User: Which surface of the target, the bacterial damage-inducible protein DinB, does this 69-residue minibinder cover?
Target sequence: MAAHQTQMQGFAKYNLEFNGRLFALVAGLTDNERKKDLGAFFGSIHGTLNHILLADRIWLGRFARAFPDMAALQTATLVYQFSSLRDELCPDFAELSAQRRVTDQVIVSWAAELTDEQLASTMRYSNSQGQSREHPTWVAVAHMFNHQTHHRGQITTLLHQLGYDAGVTDFVAYVS
Starting binder sequence: RRYTLRAYPLFDDDGELIGWIAIRQDDARVAVQLFDAPDPEVDVRRDGDDLVVDVTYKGEVYTFRRRLQ

This is the structural model for those sequences.
């Protein structure tokens, strides 16, 4: 189904481009502003951005195990084990920004490799509590992108509350 | 309502997006992120009411000018 692959590629493109703009905007803040606890679910803008990257790499690790022949994931930096969903991958913002960009490019390449057969298949993994989980692969893929959008919504709210323009968030503005 | 921090795209001479410039007008704070250069060479100055930002990318200088307030 060309529509399924096209849709996942659209989400990957949106993710890459929006993150590019969002990280540039956040770079305009001071490090103190980025790391200030504003009461968000993951505290700060930096903490929320770090969580998105961690979660993405956890999911990409699960996809790499489910589909070990996907070229985009064979050389990628992935997370197979973690202590907490609050684990800090990148305490430095410049490093966080660079790692986000690298991962976004991996996600674009990986989304281009996904097939309808893979998306329709059943994917199995163990969560952080050792519990066995089973989902259609497309559900897991959609979850990763939906999770990104959820937390990006938290960040744009924080930026707006600080008096800063978060800019265009519309999916259709990013995907042609 | 006037927003004080905005990000603007930076394009090379071929029209390729090469990075972003964030400008905060309240204190003229400038942050430049280039995709292929982690520590960009950036010069920021005032020219009257204008903020002028020169970004060096692959040996070329790109000048971005923004009227403050």
């Amino acid at each position: 189904m060309a529509a399924h692959q096209t849709q996942m590629q659209g989400f990957a493109k949106y993710n890459l481009e929006f993150n590019g703009r969002l990280f540039a905007l956040v770079a305009g803040l001071t490090d103190n502003e980025r790391k200030k606890d504003l009461g968000a679910f993951f505290g700060s803008i930096h903490g929320t951005l770090n969580h998105i990257l961690l979660a993405d790499r956890i999911w990409l690790g699960r996809f790499a195990r489910a589909f070990p022949d996907m070229a985009a994931l064979q050389t990628a930096t992935l997370v197979y084990q973690f202590s907490s969903l609050r684990d800090e991958l990148c305490p430095d913002f410049a490093e966080l920004s660079a790692q986000r960009r690298v991962t976004d490019q991996v996600i674009v390449s990986w989304a281009a490799e996904l097939t309808d057969e893979q998306l329709a298949s059943t994917m199995r993994y163990s969560n952080s509590q050792g519990q066995s989980r089973e989902h259609p692969t497309w559900v897991a893929v959609a979850h990763m992108f939906n999770h990104q959008t959820h937390h990006r919504g938290q960040i744009t709210t924080l930026l707006h509350q600080l008096g800063y323009d978060a800019g265009v968030t519309d999916f259709v503005a990013y995907v042609s | 309502r006037r927003y004080t921090l905005r990000a603007y795209p930076l394009f090379d001479d071929d029209g390729e997006l090469i990075g972003w410039i964030a400008i905060r007008q309240d204190d003229a704070r400038v942050a430049v992120q280039l995709f292929d250069a982690p520590d960009p060479e950036v010069d920021v100055r005032r020219d009257g009411d204008d903020l002028v930002v020169d970004v060096t990318y692959k040996g070329e200088v790109y000048t971005f000018r923004r009227r403050l307030q």

Model: It covers a mostly helical surface. One target helix supplies G20, R21, A24, L25, A27 and G28, and the chain continues through L29 and T30 toward E33 and R34. A second helix adds S97 and R101, and H160, Y164 and D165 form a further edge. Small and greasy residues lie in the middle, with charged ones around them. The binder meets this surface mainly with its first three strands and the loop after the third. All structures and rankings here are a structure prediction model's output, untested by experiment. The starting design is the first baseline.

User: Round one is V61T, in the binder's last strand. What does V61 do, and does the mutation matter?

Model: V61 has no steady contact with the target. V61T ranks about the same, so the baseline stays. T61 makes no steady contact either, which fits the flat result. The salt bridge between the binder's R6 and the target's D165 disappears from the model, apparently at little cost.

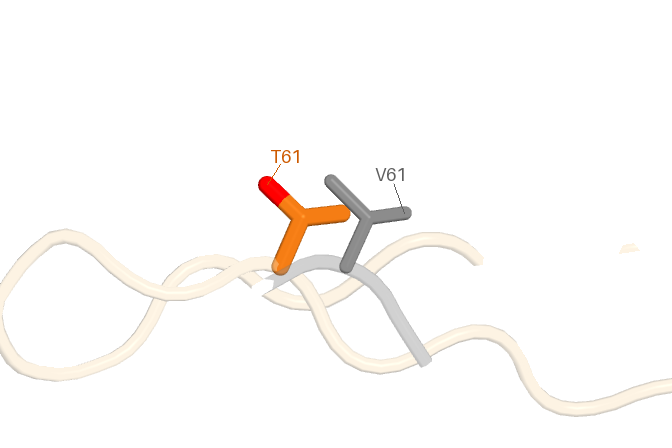
Close-up of V61T, with the old side chain in gray and the new one in orange; target residues are shown in blue elsewhere, but none is close enough to be drawn here. These views use one predicted model apiece and draw its polar contacts as dashes; the discussion ignores those that don't recur across predictions.

User: Next, Y3I/A7S, at the binder's first strand and the loop before it?

Model: In the baseline, Y3 lies against the target's H160, Y164 and D165, while A7 touches L25. The pair ranks worse and is not carried forward. Neither I3 nor S7 is placed reliably by the model. Losing an aromatic ring beside Y164 and putting a polar group near L25 may both hurt, but the round cannot separate them.

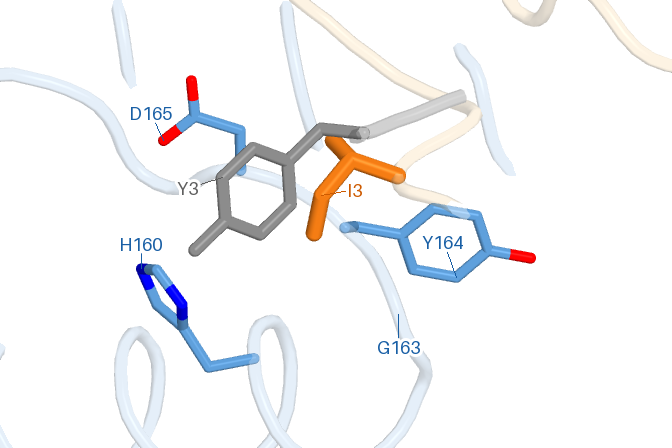
Close-up of Y3I beside the target's H160, G163, Y164 and D165.

User: What about R1K, at the very start of the binder?

Model: R1 has no steady target contact, and the mutation keeps its positive charge. The ranking is about the same, and the baseline is unchanged. K1 also touches nothing steadily, so there is little here to gain or lose. The R6 salt bridge to the target's D165 is again absent, without a clear penalty.

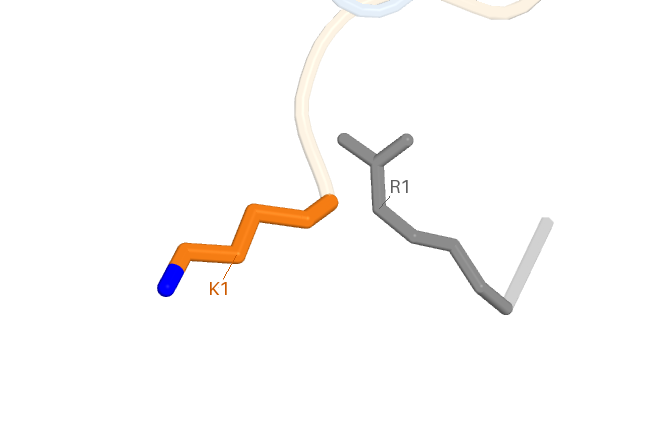
Close-up of R1K, with the old binder laid onto the new pose and no target residue close enough to be drawn.

User: And R29N, on the third strand?

Model: The side chain of R29 hydrogen-bonds to the backbone of the target's G28 and L29 and rests on T30, though it also sits near R34, a like charge. R29N is computed to be unfavorable, and R29 stays. The model does not place N29 with confidence. The shorter side chain probably cannot keep those hydrogen bonds, and that seems to outweigh any relief from the nearby R34.

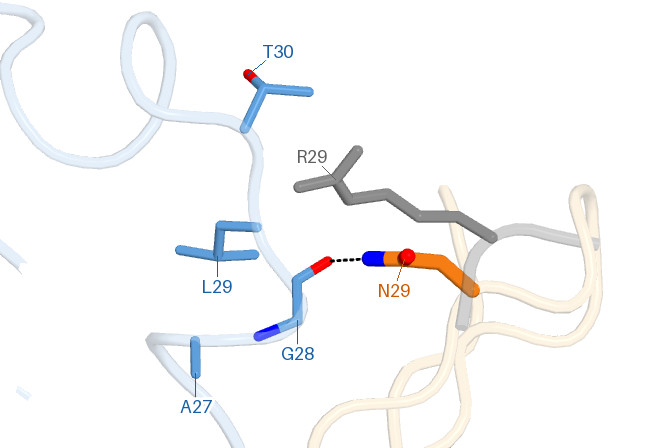
Close-up of R29N beside the target's A27, G28, L29 and T30.

User: Now F35T/D36W, in the loop after the third strand. What are those two residues doing beforehand?

Model: F35 leans on the target's R101, and D36 has no steady contact. Together the mutations rank far better, and the pair becomes the new baseline. T35 now touches L16, and its backbone hydrogen-bonds to Q105; W36 covers L16 and Q105. A large aromatic side chain where there was an unused acid is a likely contributor, but the two changes are not tested apart.

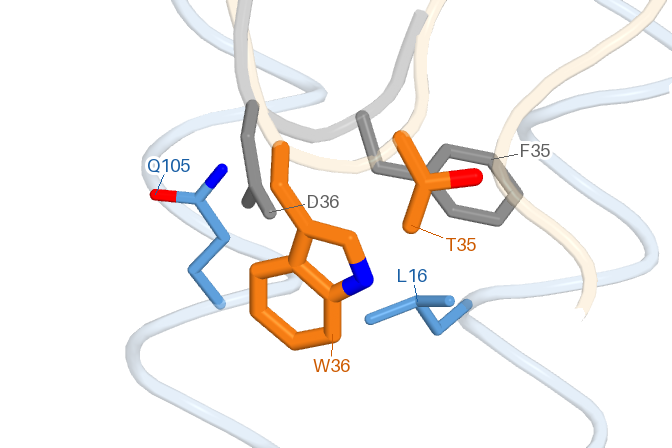
Close-up of F35T/D36W beside the target's L16 and Q105, with the old binder laid onto the new pose.

User: With T35 and W36 in place, what does Q33Y do on the third strand?

Model: Q33 touches the target's F23 and A24 and hydrogen-bonds to S97. Q33Y ranks better and joins the baseline. Y33 gives up the S97 bond but reaches G20, F23, A24 and R101, and the backbone of the binder's neighboring L34 gains a hydrogen bond to R101. A broad aromatic ring probably suits this largely nonpolar patch better than an amide does.

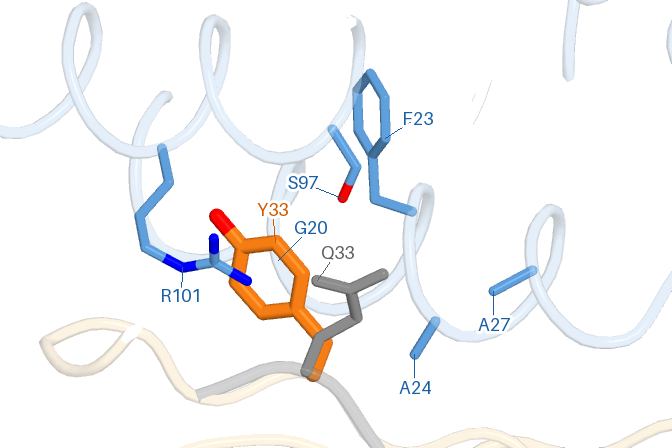
Close-up of Q33Y beside the target's G20, F23, A24, A27, S97 and R101.

User: Then A31F/T35F, where position 35 returns to its original phenylalanine?

Model: A31 touches the target's A27, and T35 has the L16 contact and backbone bond to Q105 described above. The double mutation is computed to be favorable, and both changes are kept. F31 covers A27 and G28. F35 spreads over L16, E17 and G20 while its backbone keeps the Q105 bond, and W36 also reaches V108. The binder's R24 loses its links to E33 and Y164 but bonds to the backbone of G28. Added nonpolar contact is the probable reason, with the credit shared.

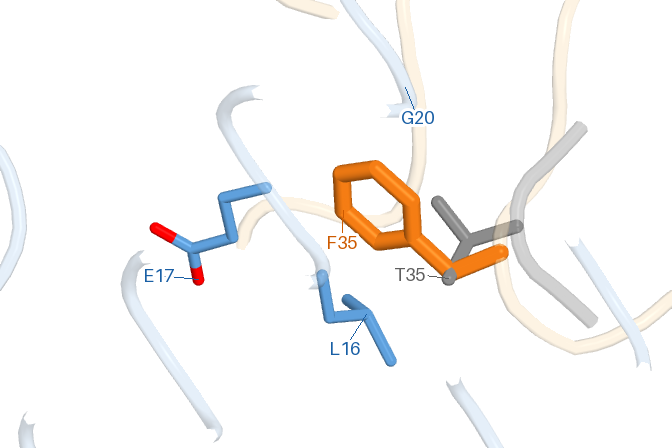
Close-up of T35F beside the target's L16, E17 and G20.

User: L34Q is next, also on the third strand. Does that side chain matter?

Model: L34's listed contact comes from its backbone, which hydrogen-bonds to the target's R101. Yet L34Q ranks worse, and L34 remains. Q34 keeps the same backbone bond, so the contacts do not explain the drop.

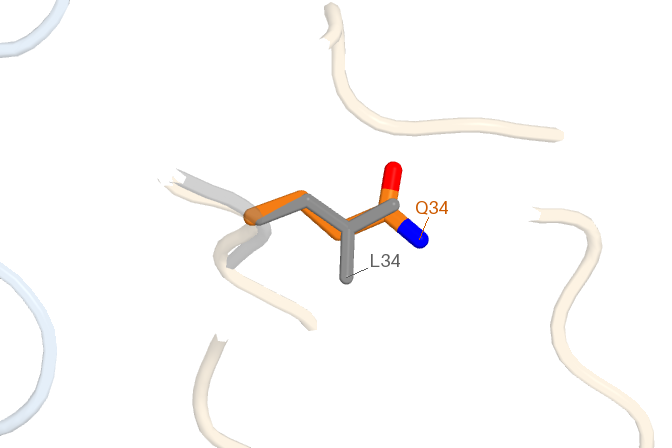
Close-up of L34Q, with no target residue close enough to be drawn.

User: How does L5T/F31Y fare, with one change on the first strand and one on the third?

Model: L5 sits against the target's L25, G28 and Y164, and F31 covers A27 and G28. This combination ranks worse, so the baseline holds. T5 keeps only Y164, whereas Y31 touches the same two residues as F31. The smaller, more polar T5 may be to blame, but an effect of the added hydroxyl at position 31 cannot be excluded.

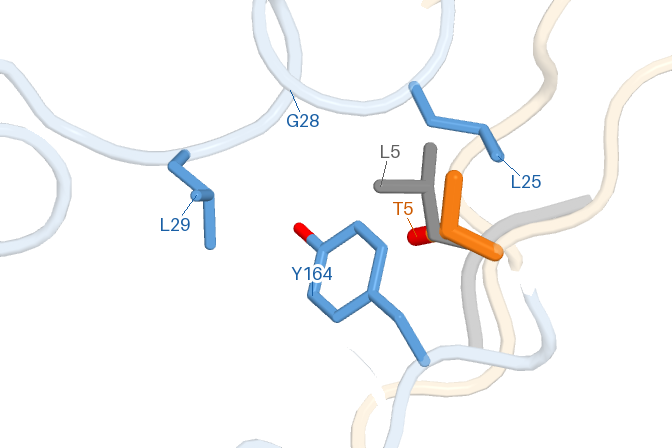
Close-up of L5T beside the target's L25, G28, L29 and Y164.

User: Y33F removes only a hydroxyl from the baseline's tyrosine. What follows?

Model: Y33 lies over the target's G20, F23, A24 and R101, and its side chain hydrogen-bonds to the backbone of R101. Y33F ranks about the same, and Y33 stays. F33 touches all four residues but lacks that hydrogen bond. The ring therefore seems to matter more than the hydroxyl.

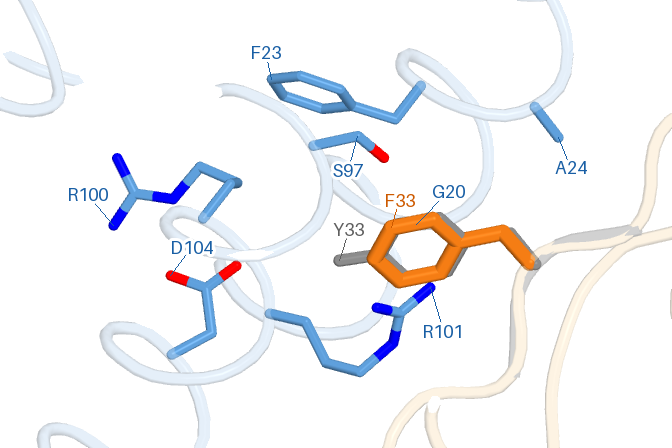
Close-up of Y33F beside the target's G20, F23, A24, S97, R100, R101 and D104.

User: And A7G/F31L?

Model: A7 touches the target's L25, while F31 covers A27 and G28. The pair ranks far worse and is dropped. G7 has only a trace of contact with L25, and L31 still reaches A27 and G28. Losing the methyl group at position 7 and the aromatic ring at position 31 could each contribute; the round does not say how much.

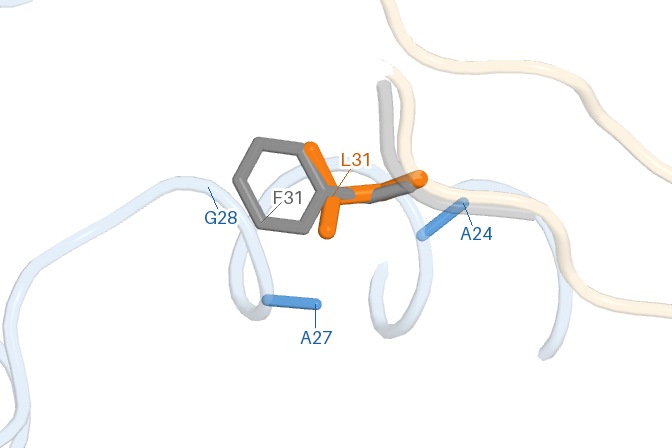
Close-up of F31L beside the target's A24, A27 and G28.

User: L17R/R24I puts a charge at one position and removes one at another. What happens?

Model: L17, in a loop, rests on the target's E17, and R24's side chain hydrogen-bonds to the backbone of G28. The round ranks worse, leaving the baseline alone. R17 does form a salt bridge with E17, but I24 only touches G28, without the hydrogen bond, and the binder's L5 loses its own G28 contact. The new charge pair evidently does not make up for whatever else is lost, though the two effects are not separated.

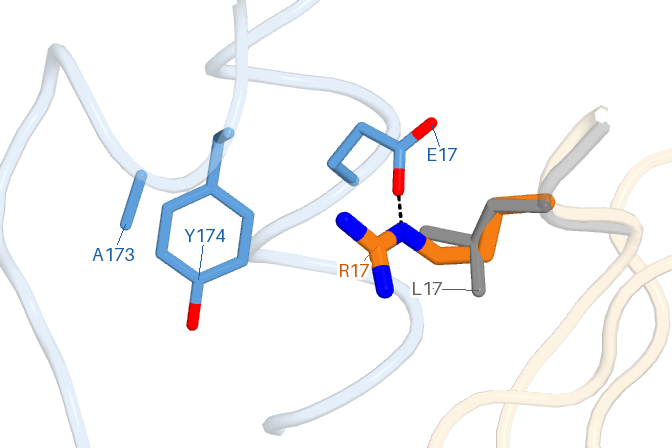
Close-up of L17R beside the target's E17, A173 and Y174.

User: What about R2F/L5A, near the start of the binder?

Model: R2 touches the target's G163, and L5 touches L25, G28 and Y164. The ranking is about the same, and the baseline does not change. F2 has no steady contact and A5 keeps only Y164. Meanwhile, A5 pairs backbone to backbone with D165, and the binder's T4 does so with G163. Those new hydrogen bonds may offset the lost side-chain contact.

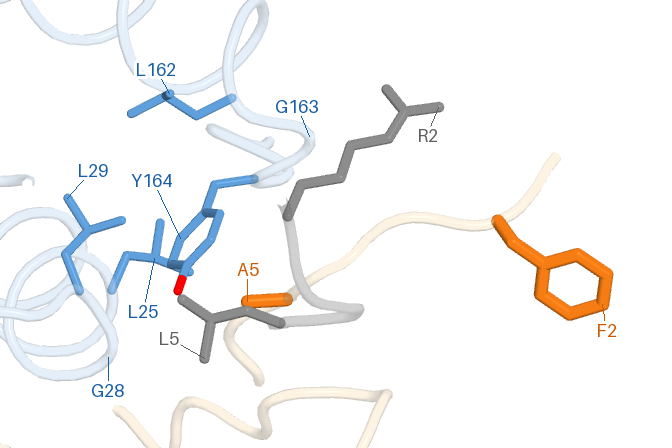
Close-up of R2F/L5A beside the target's L25, G28, L29, L162, G163 and Y164.

User: W20H/Y33Q changes two aromatic residues at once. How does it rank?

Model: W20 covers the target's G20 and R21 and hydrogen-bonds to the backbone of E17; Y33 has the contacts already described. The pair ranks far worse, so both aromatics stay. H20 still touches G20 and R21 but loses the E17 bond. Q33 regains a hydrogen bond to S97 but no longer reaches G20 or R101. Less aromatic surface is a plausible cause, with the shares unknown.

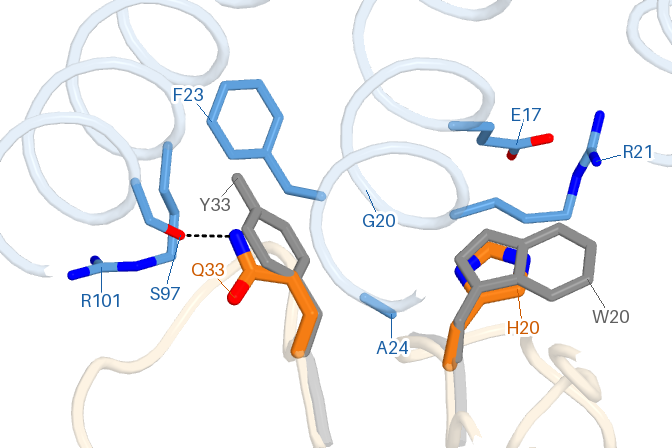
Close-up of W20H/Y33Q beside the target's E17, G20, R21, F23, A24, S97 and R101.

User: And R1Y, back at the first residue?

Model: R1 still has no steady contact. R1Y ranks about the same and does not replace the baseline. Y1 now touches the target's H160, but one contact at the edge of the interface seems to add little.

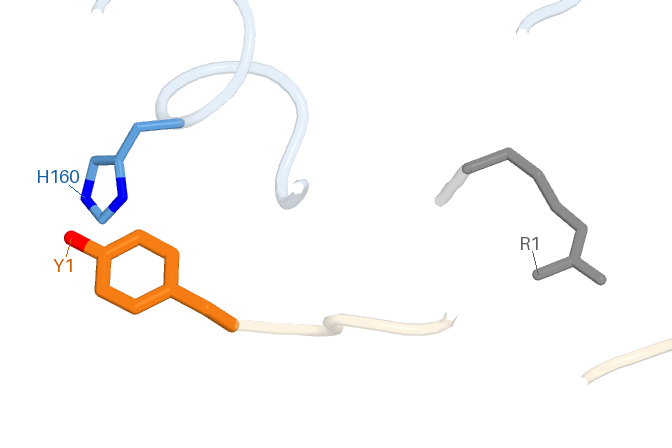
Close-up of R1Y beside the target's H160, with the old binder laid onto the new pose.

User: Which design stands as the best overall?

Model: It is the baseline set by A31F/T35F, which ranks far better than the starting design. It differs from the start by A31F, Q33Y and D36W, since position 35 is phenylalanine again.
Final binder sequence: RRYTLRAYPLFDDDGELIGWIAIRQDDARVFVYLFWAPDPEVDVRRDGDDLVVDVTYKGEVYTFRRRLQ

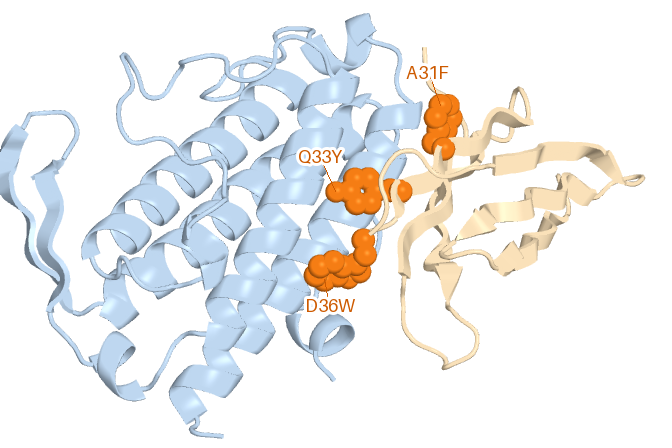
The whole final complex, with the target in pale blue, the binder in pale orange and the side chains that differ from the start as orange spheres.

User: So what does this target want from a binder?

Model: The predictions favor a broad aromatic surface over the target's two helices. Position 33 is the clearest case: tyrosine beats glutamine when changed alone, and phenylalanine does about as well. F31, F35 and W36 extend that surface across A27, G28, L16 and V108, although their gains come in pairs. W20 looks worth keeping, but it is only tested alongside Y33Q.

Around this core, small or nonpolar residues seem to suit positions 5 and 7. Both rounds that change A7 rank worse, each with a partner mutation. Leucine at position 5 is less certain, because L5A is tolerated alongside R2F while L5T falls with F31Y. L34 should stay, for reasons the contacts do not show.

Polar groups appear most useful when they reach the target's backbone. R29N alone ranks worse in the starting design, and R24 may play a similar part later. What to avoid is trading aromatic rings for small or polar side chains, or counting on a new surface charge to rescue a design: R17 gains a salt bridge in a round that still ranks worse, and losing R6's salt bridge costs little. Positions 1 and 61 tolerate the changes tried and offer little leverage.